User: What chemical problem does this site on the bacterial antibiotic biosynthesis monooxygenase pose for a nanobody?

Target: MELGTNGSYYAVIFTSQRTEGDQGYGSMADRMEQLAGEQPGFLGVESVRDASGAGITVSYWDSLEAITNWKQNQAHLAAQDKGKQVWYESYKVRICKVEREYAY

Starting nanobody: EVQLVESGGGQVETGGSLRLSCQASGSLFSLIAMAWFRQRPGKEREFVATILILTNGITYGSSVKGRFTISRDNAKSTVYLQMNSLKPEDTAVYYCYAGRRKERSWGQGTQVTVSS

Folding the sequences together gives this model.
Amino acid sequence: MELGTNGSYYAVIFTSQRTEGDQGYGSMADRMEQLAGEQPGFLGVESVRDASGAGITVSYWDSLEAITNWKQNQAHLAAQDKGKQVWYESYKVRICKVEREYAY
Amino acid sequence: EVQLVESGGGQVETGGSLRLSCQASGSLFSLIAMAWFRQRPGKEREFVATILILTNGITYGSSVKGRFTISRDNAKSTVYLQMNSLKPEDTAVYYCYAGRRKERSWGQGTQVTVSS
Repeated sequence: MELGTNGSYYAVIFTSQRTEGDQGYGSMADRMEQLAGEQPGFLGVESVRDASGAGITVSYWDSLEAITNWKQNQAHLAAQDKGKQVWYESYKVRICKVEREYAY
Repeated sequence: EVQLVESGGGQVETGGSLRLSCQASGSLFSLIAMAWFRQRPGKEREFVATILILTNGITYGSSVKGRFTISRDNAKSTVYLQMNSLKPEDTAVYYCYAGRRKERSWGQGTQVTVSS
């Protein structure tokens, strides 16, 4: 099944390795999901993390402008800074244009 | 453009339940996501729940986790919000939202009033 044909939408792929312990991560992650959901152009998010702390989060956006605005959000920037210091050993972000999709 | 029609709002006592419905024009599979938002008296519109159509990925707002459940019926092109354990603070106008590529569609809203 294909989505509509007008324009493209975008996926932001966040891969990461967590540090040990929660250290406020769960509470901040909940807050960030709430805030992201309120951003114009947000479509949704999917996330998994295994027992080793390796994780993948994919958020979906209707435009590059929406992604840029989210990246520049002050509360989000603060959360990212704390993540670099406390929650993540490493992470990588890829911004992708979804050209086609299939489902069954 | 996608048309969205909400229903199921009303008045209920604290602790009660309501189920909201949002019917979309056309197939849900033409959409990337559907969501519920609400606007409480004197507050800005806030996120309640979203469902990704293709993967069924679901996200809830922090204030409703564990009490509200979003679901869908593809045959009826309808998304539901089951609201349990309602509190006076859940009193709001609830809006249905549909997102697809560069198109953002909102319903007209349905009032939910939770009395003590």

Expert: It mixes nonpolar side chains and strand backbone with several acidic groups, so a binder must cover greasy surface while satisfying polar atoms nearby. All structures and binding effects here are computed, not measured. Numbering is sequential along each chain, not an antibody scheme. Every mutation is in the nanobody and is made on the template, the best design so far.

User: What is the expected effect of tyrosine 97 to arginine?

Expert: It is expected to enhance binding, and becomes the template. In CDR3, Tyr97 only grazes target Phe42 and Leu43, whereas arginine hydrogen-bonds to the Phe42 backbone. The pose also shifts, adding packing on target Tyr60, Phe42 and Val45 and easing a like-charge approach to Glu38, though some contacts are lost. The gain may therefore extend beyond one bond.

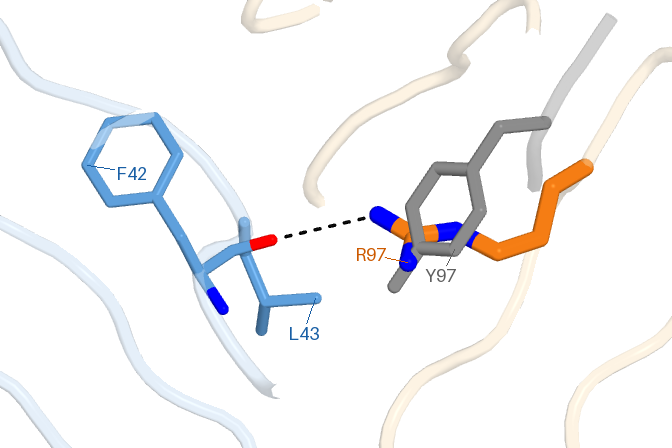
Tyrosine 97 to arginine near target Phe42 and Leu43, with the old side chain gray, the new orange and the target blue. Dashes in these pictures mark polar contacts in a single prediction; only those that persist from model to model count as bonds in the text.

User: Does leucine 52 to phenylalanine with arginine 101 to alanine at least match the template?

Expert: No, it is predicted to fall far short, with no reliable pose. Leu52 in CDR2 lies against target Gly44, Val45, Glu46 and Tyr60, while Arg101 in CDR3 touches Gly7 and Ser8. A ring may crowd the strand, but either mutation could be responsible.

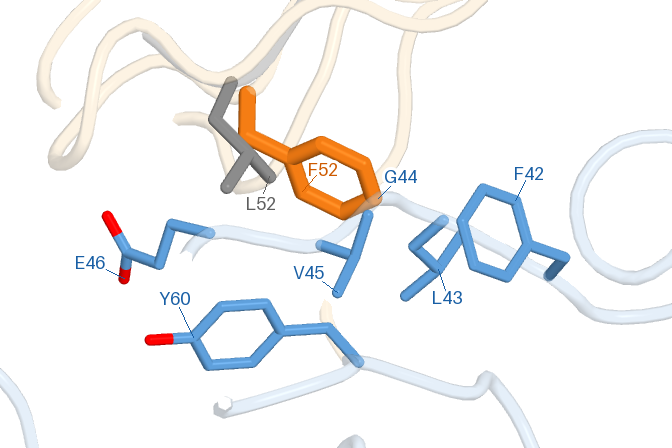
Leucine 52 to phenylalanine, overlaid on the earlier pose, by target Phe42 through Glu46 and Tyr60.

User: How do you rate isoleucine 32 to phenylalanine with isoleucine 58 to glutamate?

Expert: Very harmful, most likely; no convincing complex emerges. Ile32 in CDR1 rests on target Tyr9 and Tyr60, and Ile58 in CDR2 skims Glu33 and Val45. Excess bulk at 32 or charge repulsion at 58 could explain it.

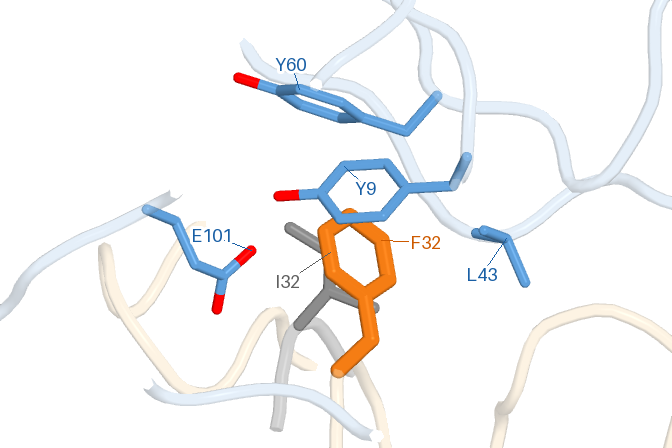
Isoleucine 32 to phenylalanine among target Tyr9, Leu43, Tyr60 and Glu101.

User: Does alanine 33 to threonine with leucine 52 to arginine help or hurt?

Expert: It hurts badly in the prediction, leaving no dependable pose. Ala33 in CDR1 just reaches target Leu43. Arginine would put a charge where Leu52 packs, a plausible cause, though threonine may contribute.

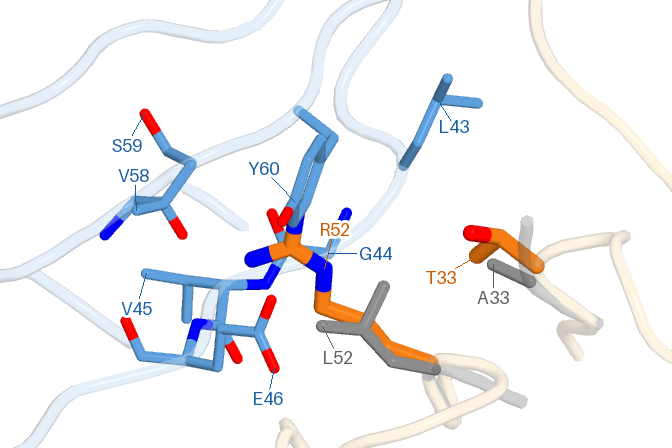
Leucine 52 to arginine and alanine 33 to threonine, overlaid on the earlier pose, near target Leu43 through Glu46 and Tyr60.

User: What should I expect from threonine 50 to isoleucine with arginine 100 to lysine?

Expert: Sharply diminished binding is expected, without a credible pose. Thr50 in CDR2 packs against target Phe42 and hydrogen-bonds to the Leu43 backbone, and isoleucine lacks the hydroxyl for that. Arg100 in CDR3 only brushes target Tyr9, but its share is unresolved.

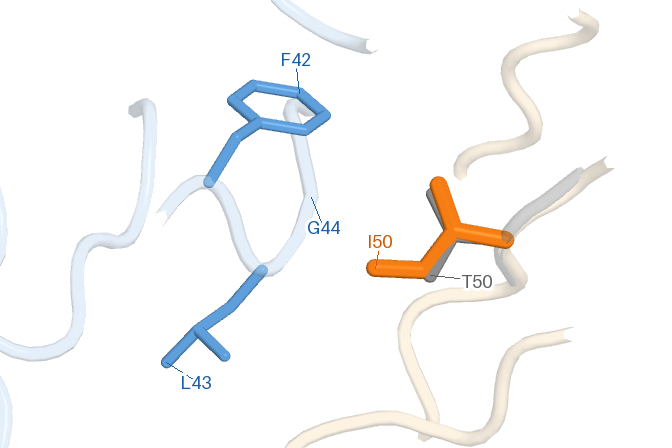
Threonine 50 to isoleucine, overlaid on the earlier pose, beside target Phe42, Leu43 and Gly44.

User: Does isoleucine 32 to leucine with arginine 101 to asparagine clear the template's bar?

Expert: Yes, it is predicted to surpass it, and both carry forward. Leu32 keeps target Tyr9 and Tyr60 and adds Leu43, perhaps because its branching fits better. Asn101 still touches target Gly7 but gives up the backbone hydrogen bond there and the Ser8 contact. Nanobody Arg100 now packs on Tyr9. Neither mutation alone can be credited.

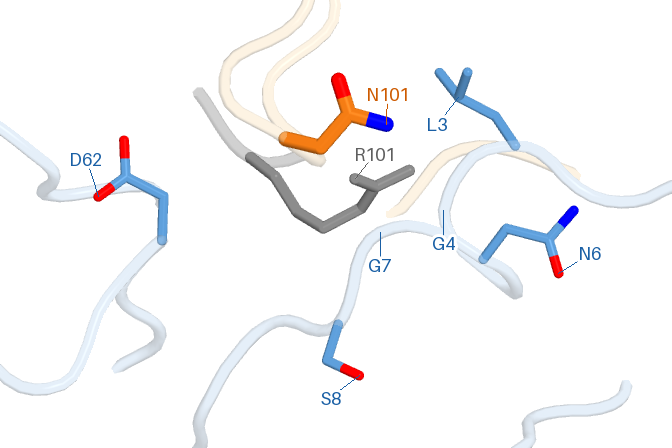
Arginine 101 to asparagine near target Leu3, Asn6, Gly7 and Ser8.

User: How would you rate threonine 55 to serine?

Expert: Neutral, most likely, so the template stays. This CDR2 position keeps its hydrogen bond to target Glu46 but loses packing there, while nanobody Ser30 picks up target Leu3. The methyl group seems dispensable.

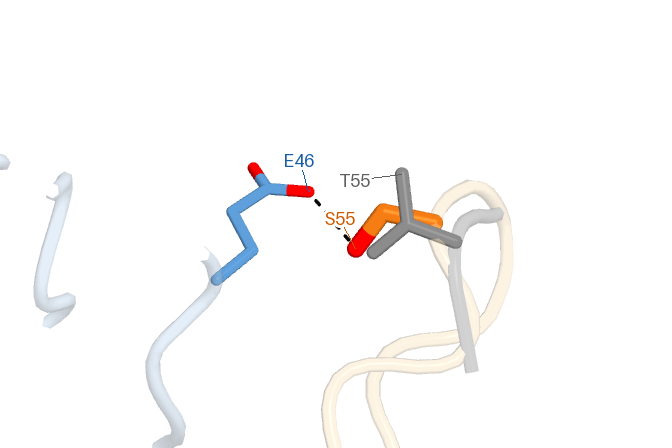
Threonine 55 to serine beside target Glu46.

User: Does leucine 32 to threonine help or hurt?

Expert: It is predicted to hurt greatly. Threonine hydrogen-bonds to target Tyr9 but loses Leu43 and Tyr60, and nanobody Thr59 loses its bond to target Glu33. A new polar contact apparently cannot replace the nonpolar coverage.

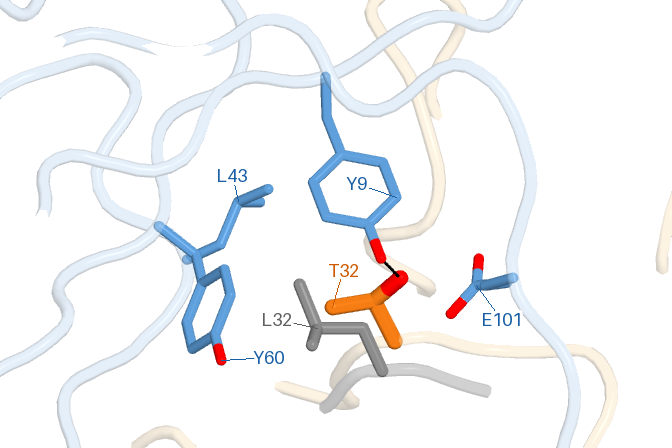
Leucine 32 to threonine among target Tyr9, Leu43, Tyr60 and Glu101.

User: What is the likely effect of leucine 52 to lysine?

Expert: Binding is expected to drop steeply, with no trustworthy pose. Although target Glu46 is near, leucine's seat against the strand and Tyr60 probably suits a branched hydrocarbon better than a flexible, charged chain.

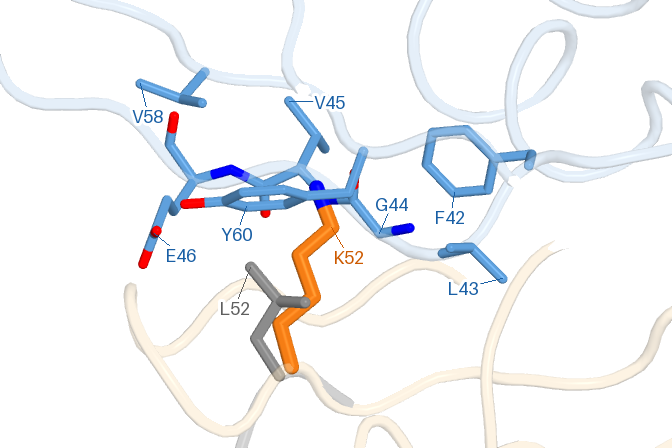
Leucine 52 to lysine, overlaid on the earlier pose, by target Phe42 through Glu46, Val58 and Tyr60.

User: Is glycine 99 to glutamate at least as good as the template?

Expert: No, it falls far short computationally and finds no settled pose. Gly99 in CDR3 lies at the edge of target Leu43. A carboxylate may be unwelcome beside that greasy side chain on an acidic surface.

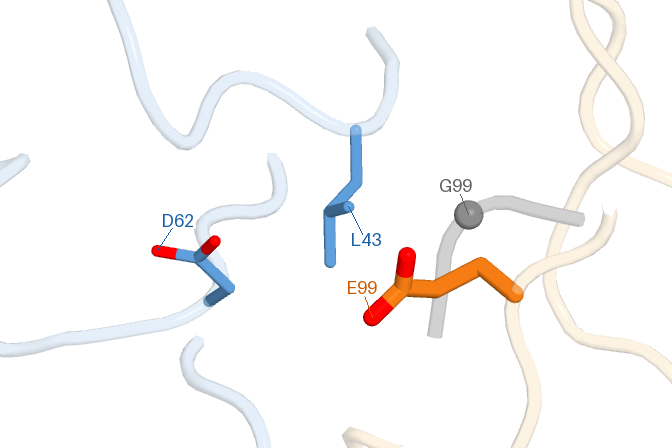
Glycine 99 to glutamate near target Leu43 and Asp62.

User: What is your rating of arginine 104 to lysine?

Expert: Beneficial, most likely, and it joins the template. Arg104 in CDR3 pairs with target Asp62 in the starting design but has no stable contact by this step. Lysine restores the salt bridge. The charge is unchanged, so geometry probably makes the difference.

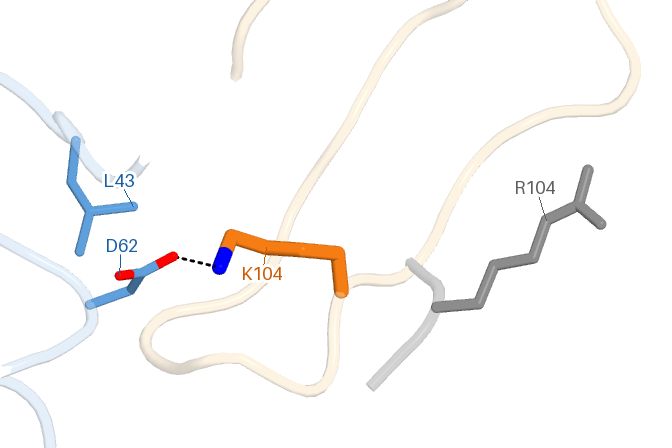
Arginine 104 to lysine near target Leu43 and Asp62.

User: Does alanine 33 to histidine with threonine 55 to alanine help or hurt?

Expert: The prediction is that it hurts severely, with no clear docking. Histidine adds bulk beside target Leu43, and alanine removes the hydroxyl that bonds to Glu46. Either might be enough.

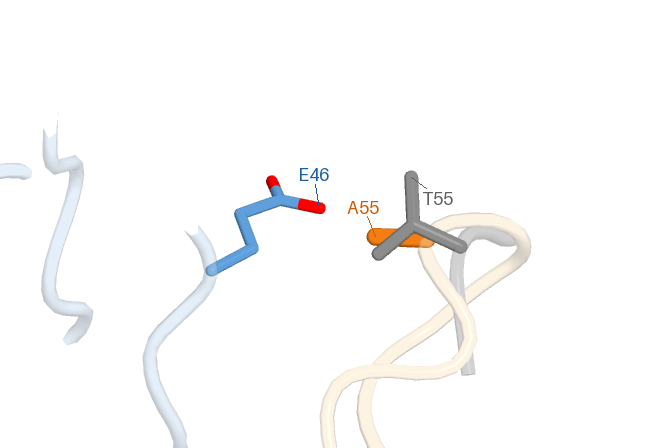
Threonine 55 to alanine, overlaid on the earlier pose, beside target Glu46.

User: What do you expect of threonine 55 to asparagine with arginine 100 to serine?

Expert: Much weaker binding is expected, and the pose is unresolved. Arg100 now lies on target Thr5 and Tyr9 and forms a salt bridge with Glu101, which serine cannot reproduce. Asparagine may also disturb the bond to target Glu46.

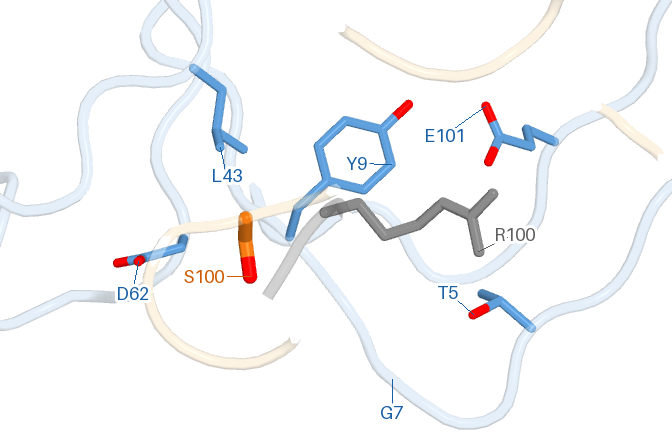
Arginine 100 to serine, overlaid on the earlier pose, near target Thr5, Tyr9 and Glu101.

User: Does leucine 52 to serine meet the template's standard?

Expert: No, it is modelled as far worse, with no reliable placement. Serine is probably too small and polar to cover target Gly44 through Glu46 and Tyr60. Together with lysine, this suggests a need for well-fitted nonpolar bulk.

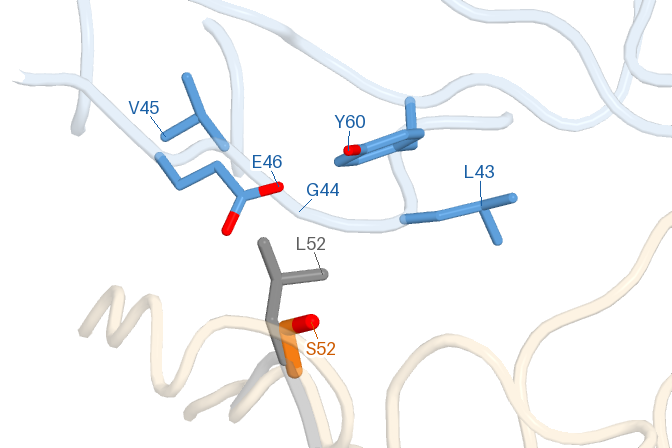
Leucine 52 to serine, overlaid on the earlier pose, by target Leu43 through Glu46 and Tyr60.

User: How does phenylalanine 29 to leucine with glycine 57 to serine rate?

Expert: Beneficial, most likely, and both enter the template. Position 29 in CDR1 only skims target Ala103 and Tyr104 either way, and loses a faint Leu3 contact. In CDR2, Gly57 hardly meets target Val45, whereas serine hydrogen-bonds to its backbone and packs against Glu46, as nanobody Thr55 stops packing there. That bond is a plausible cause, but is not isolated.

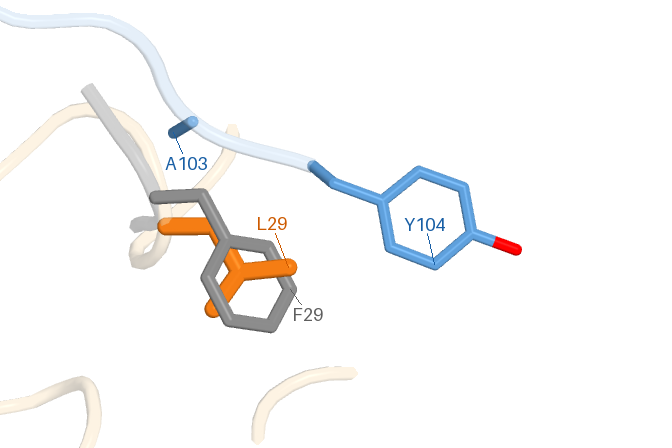
Phenylalanine 29 to leucine near target Ala103 and Tyr104.

User: Does glycine 99 to valine with lysine 102 to glycine help or hurt?

Expert: Neither, by prediction, so the template stands. Val99 packs against target Leu43, and position 102 trades light contacts with Asp62 and Ser63 for others with Gly7 through Tyr9. However, nanobody Thr50 loses its packing on target Phe42, and Arg100 loses Tyr9 and Glu101. Gains and losses may cancel.

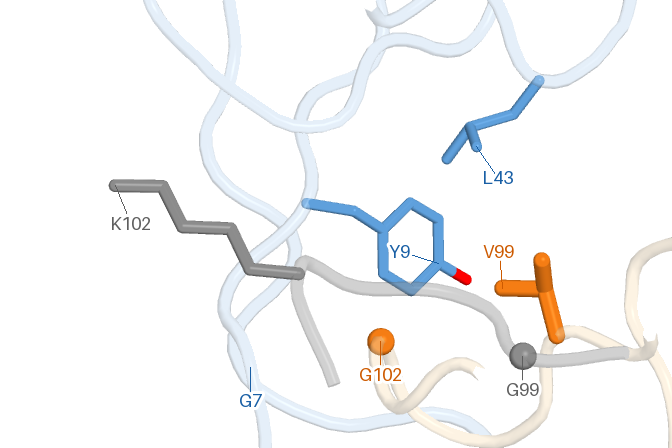
Lysine 102 to glycine and glycine 99 to valine near target Gly7, Tyr9 and Leu43, with the old binder overlaid on the new pose.

User: What is expected of threonine 55 to serine on this template?

Expert: No real effect is expected, and threonine stays. Both bond to target Glu46, again pointing to the hydroxyl. Nanobody Arg100 gains a hydrogen bond to the target Gly7 backbone without evident benefit.

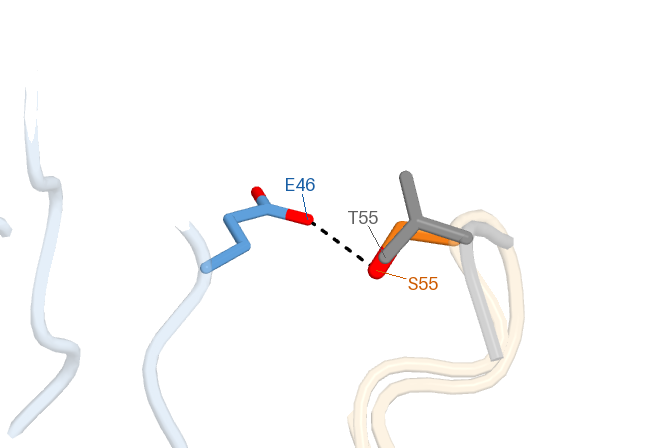
Threonine 55 to serine next to target Glu46.

User: Does serine 30 to tyrosine with arginine 100 to tryptophan equal the template?

Expert: No, it is predicted to fall far below. Where Ser30 in CDR1 grazes target Leu3, tyrosine reaches Gly4 and Tyr102 and makes a backbone hydrogen bond with Asn6. Trp100 trades target Tyr9 and the Glu101 salt bridge for Asn6 and Leu43. Nanobody Lys104 loses its salt bridge, Asn101 its bond to target Asn6, and Thr50 its Phe42 packing. The added aromatic contacts apparently cannot repay those losses.

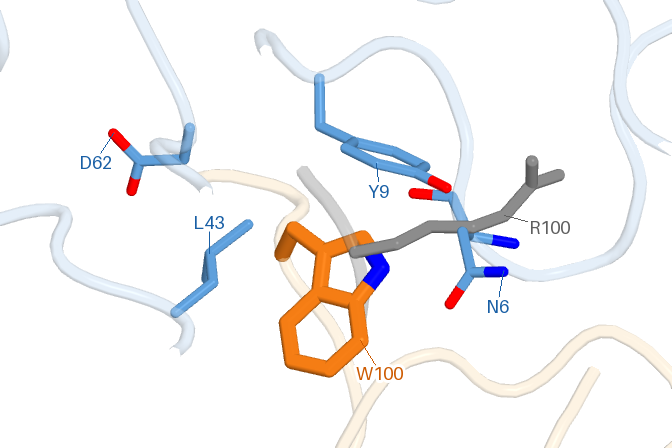
Arginine 100 to tryptophan near target Asn6, Tyr9, Leu43 and Asp62, with the old binder overlaid on the new pose.

User: Which design comes out best?

Expert: The one carrying Leu29, Leu32, Ser57, Arg97, Asn101 and Lys104. It is predicted to bind far better than the start, with moderate confidence in its interface.

Final nanobody: EVQLVESGGGQVETGGSLRLSCQASGSLLSLLAMAWFRQRPGKEREFVATILILTNSITYGSSVKGRFTISRDNAKSTVYLQMNSLKPEDTAVYYCRAGRNKEKSWGQGTQVTVSS

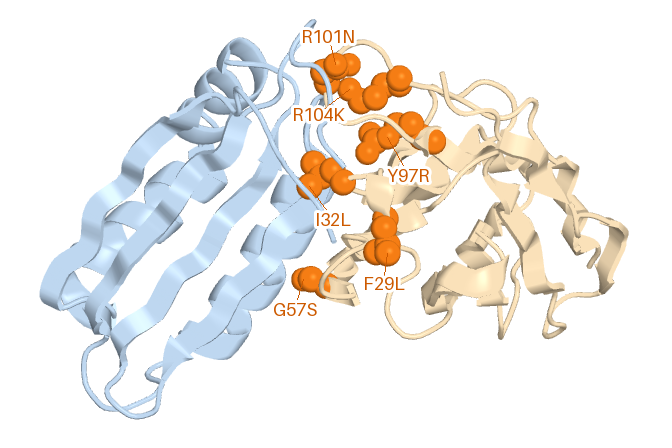
The final complex, with the target pale blue, the nanobody pale orange and side chains that differ from the start as orange spheres.

User: What does this target want from a binder?

Expert: The predictions favor a nonpolar center, with nanobody Leu32 on target Tyr9, Leu43 and Tyr60, and Leu52 across Gly44 through Glu46 and Tyr60. They favor small hydroxyl side chains along the target strand: Thr50 to the Leu43 backbone, Ser57 to the Val45 backbone, and threonine or serine at 55 to Glu46. In CDR3 they favor arginine at 97, with Arg100 and Lys104 meeting target Glu101 and Asp62.

They disfavor small polar residues at 32 or 52, lysine at 52 and glutamate at 99. Enlarging 33, removing the hydroxyl at 50 or 55, and replacing Arg100 also look risky, though that evidence comes only from paired mutations.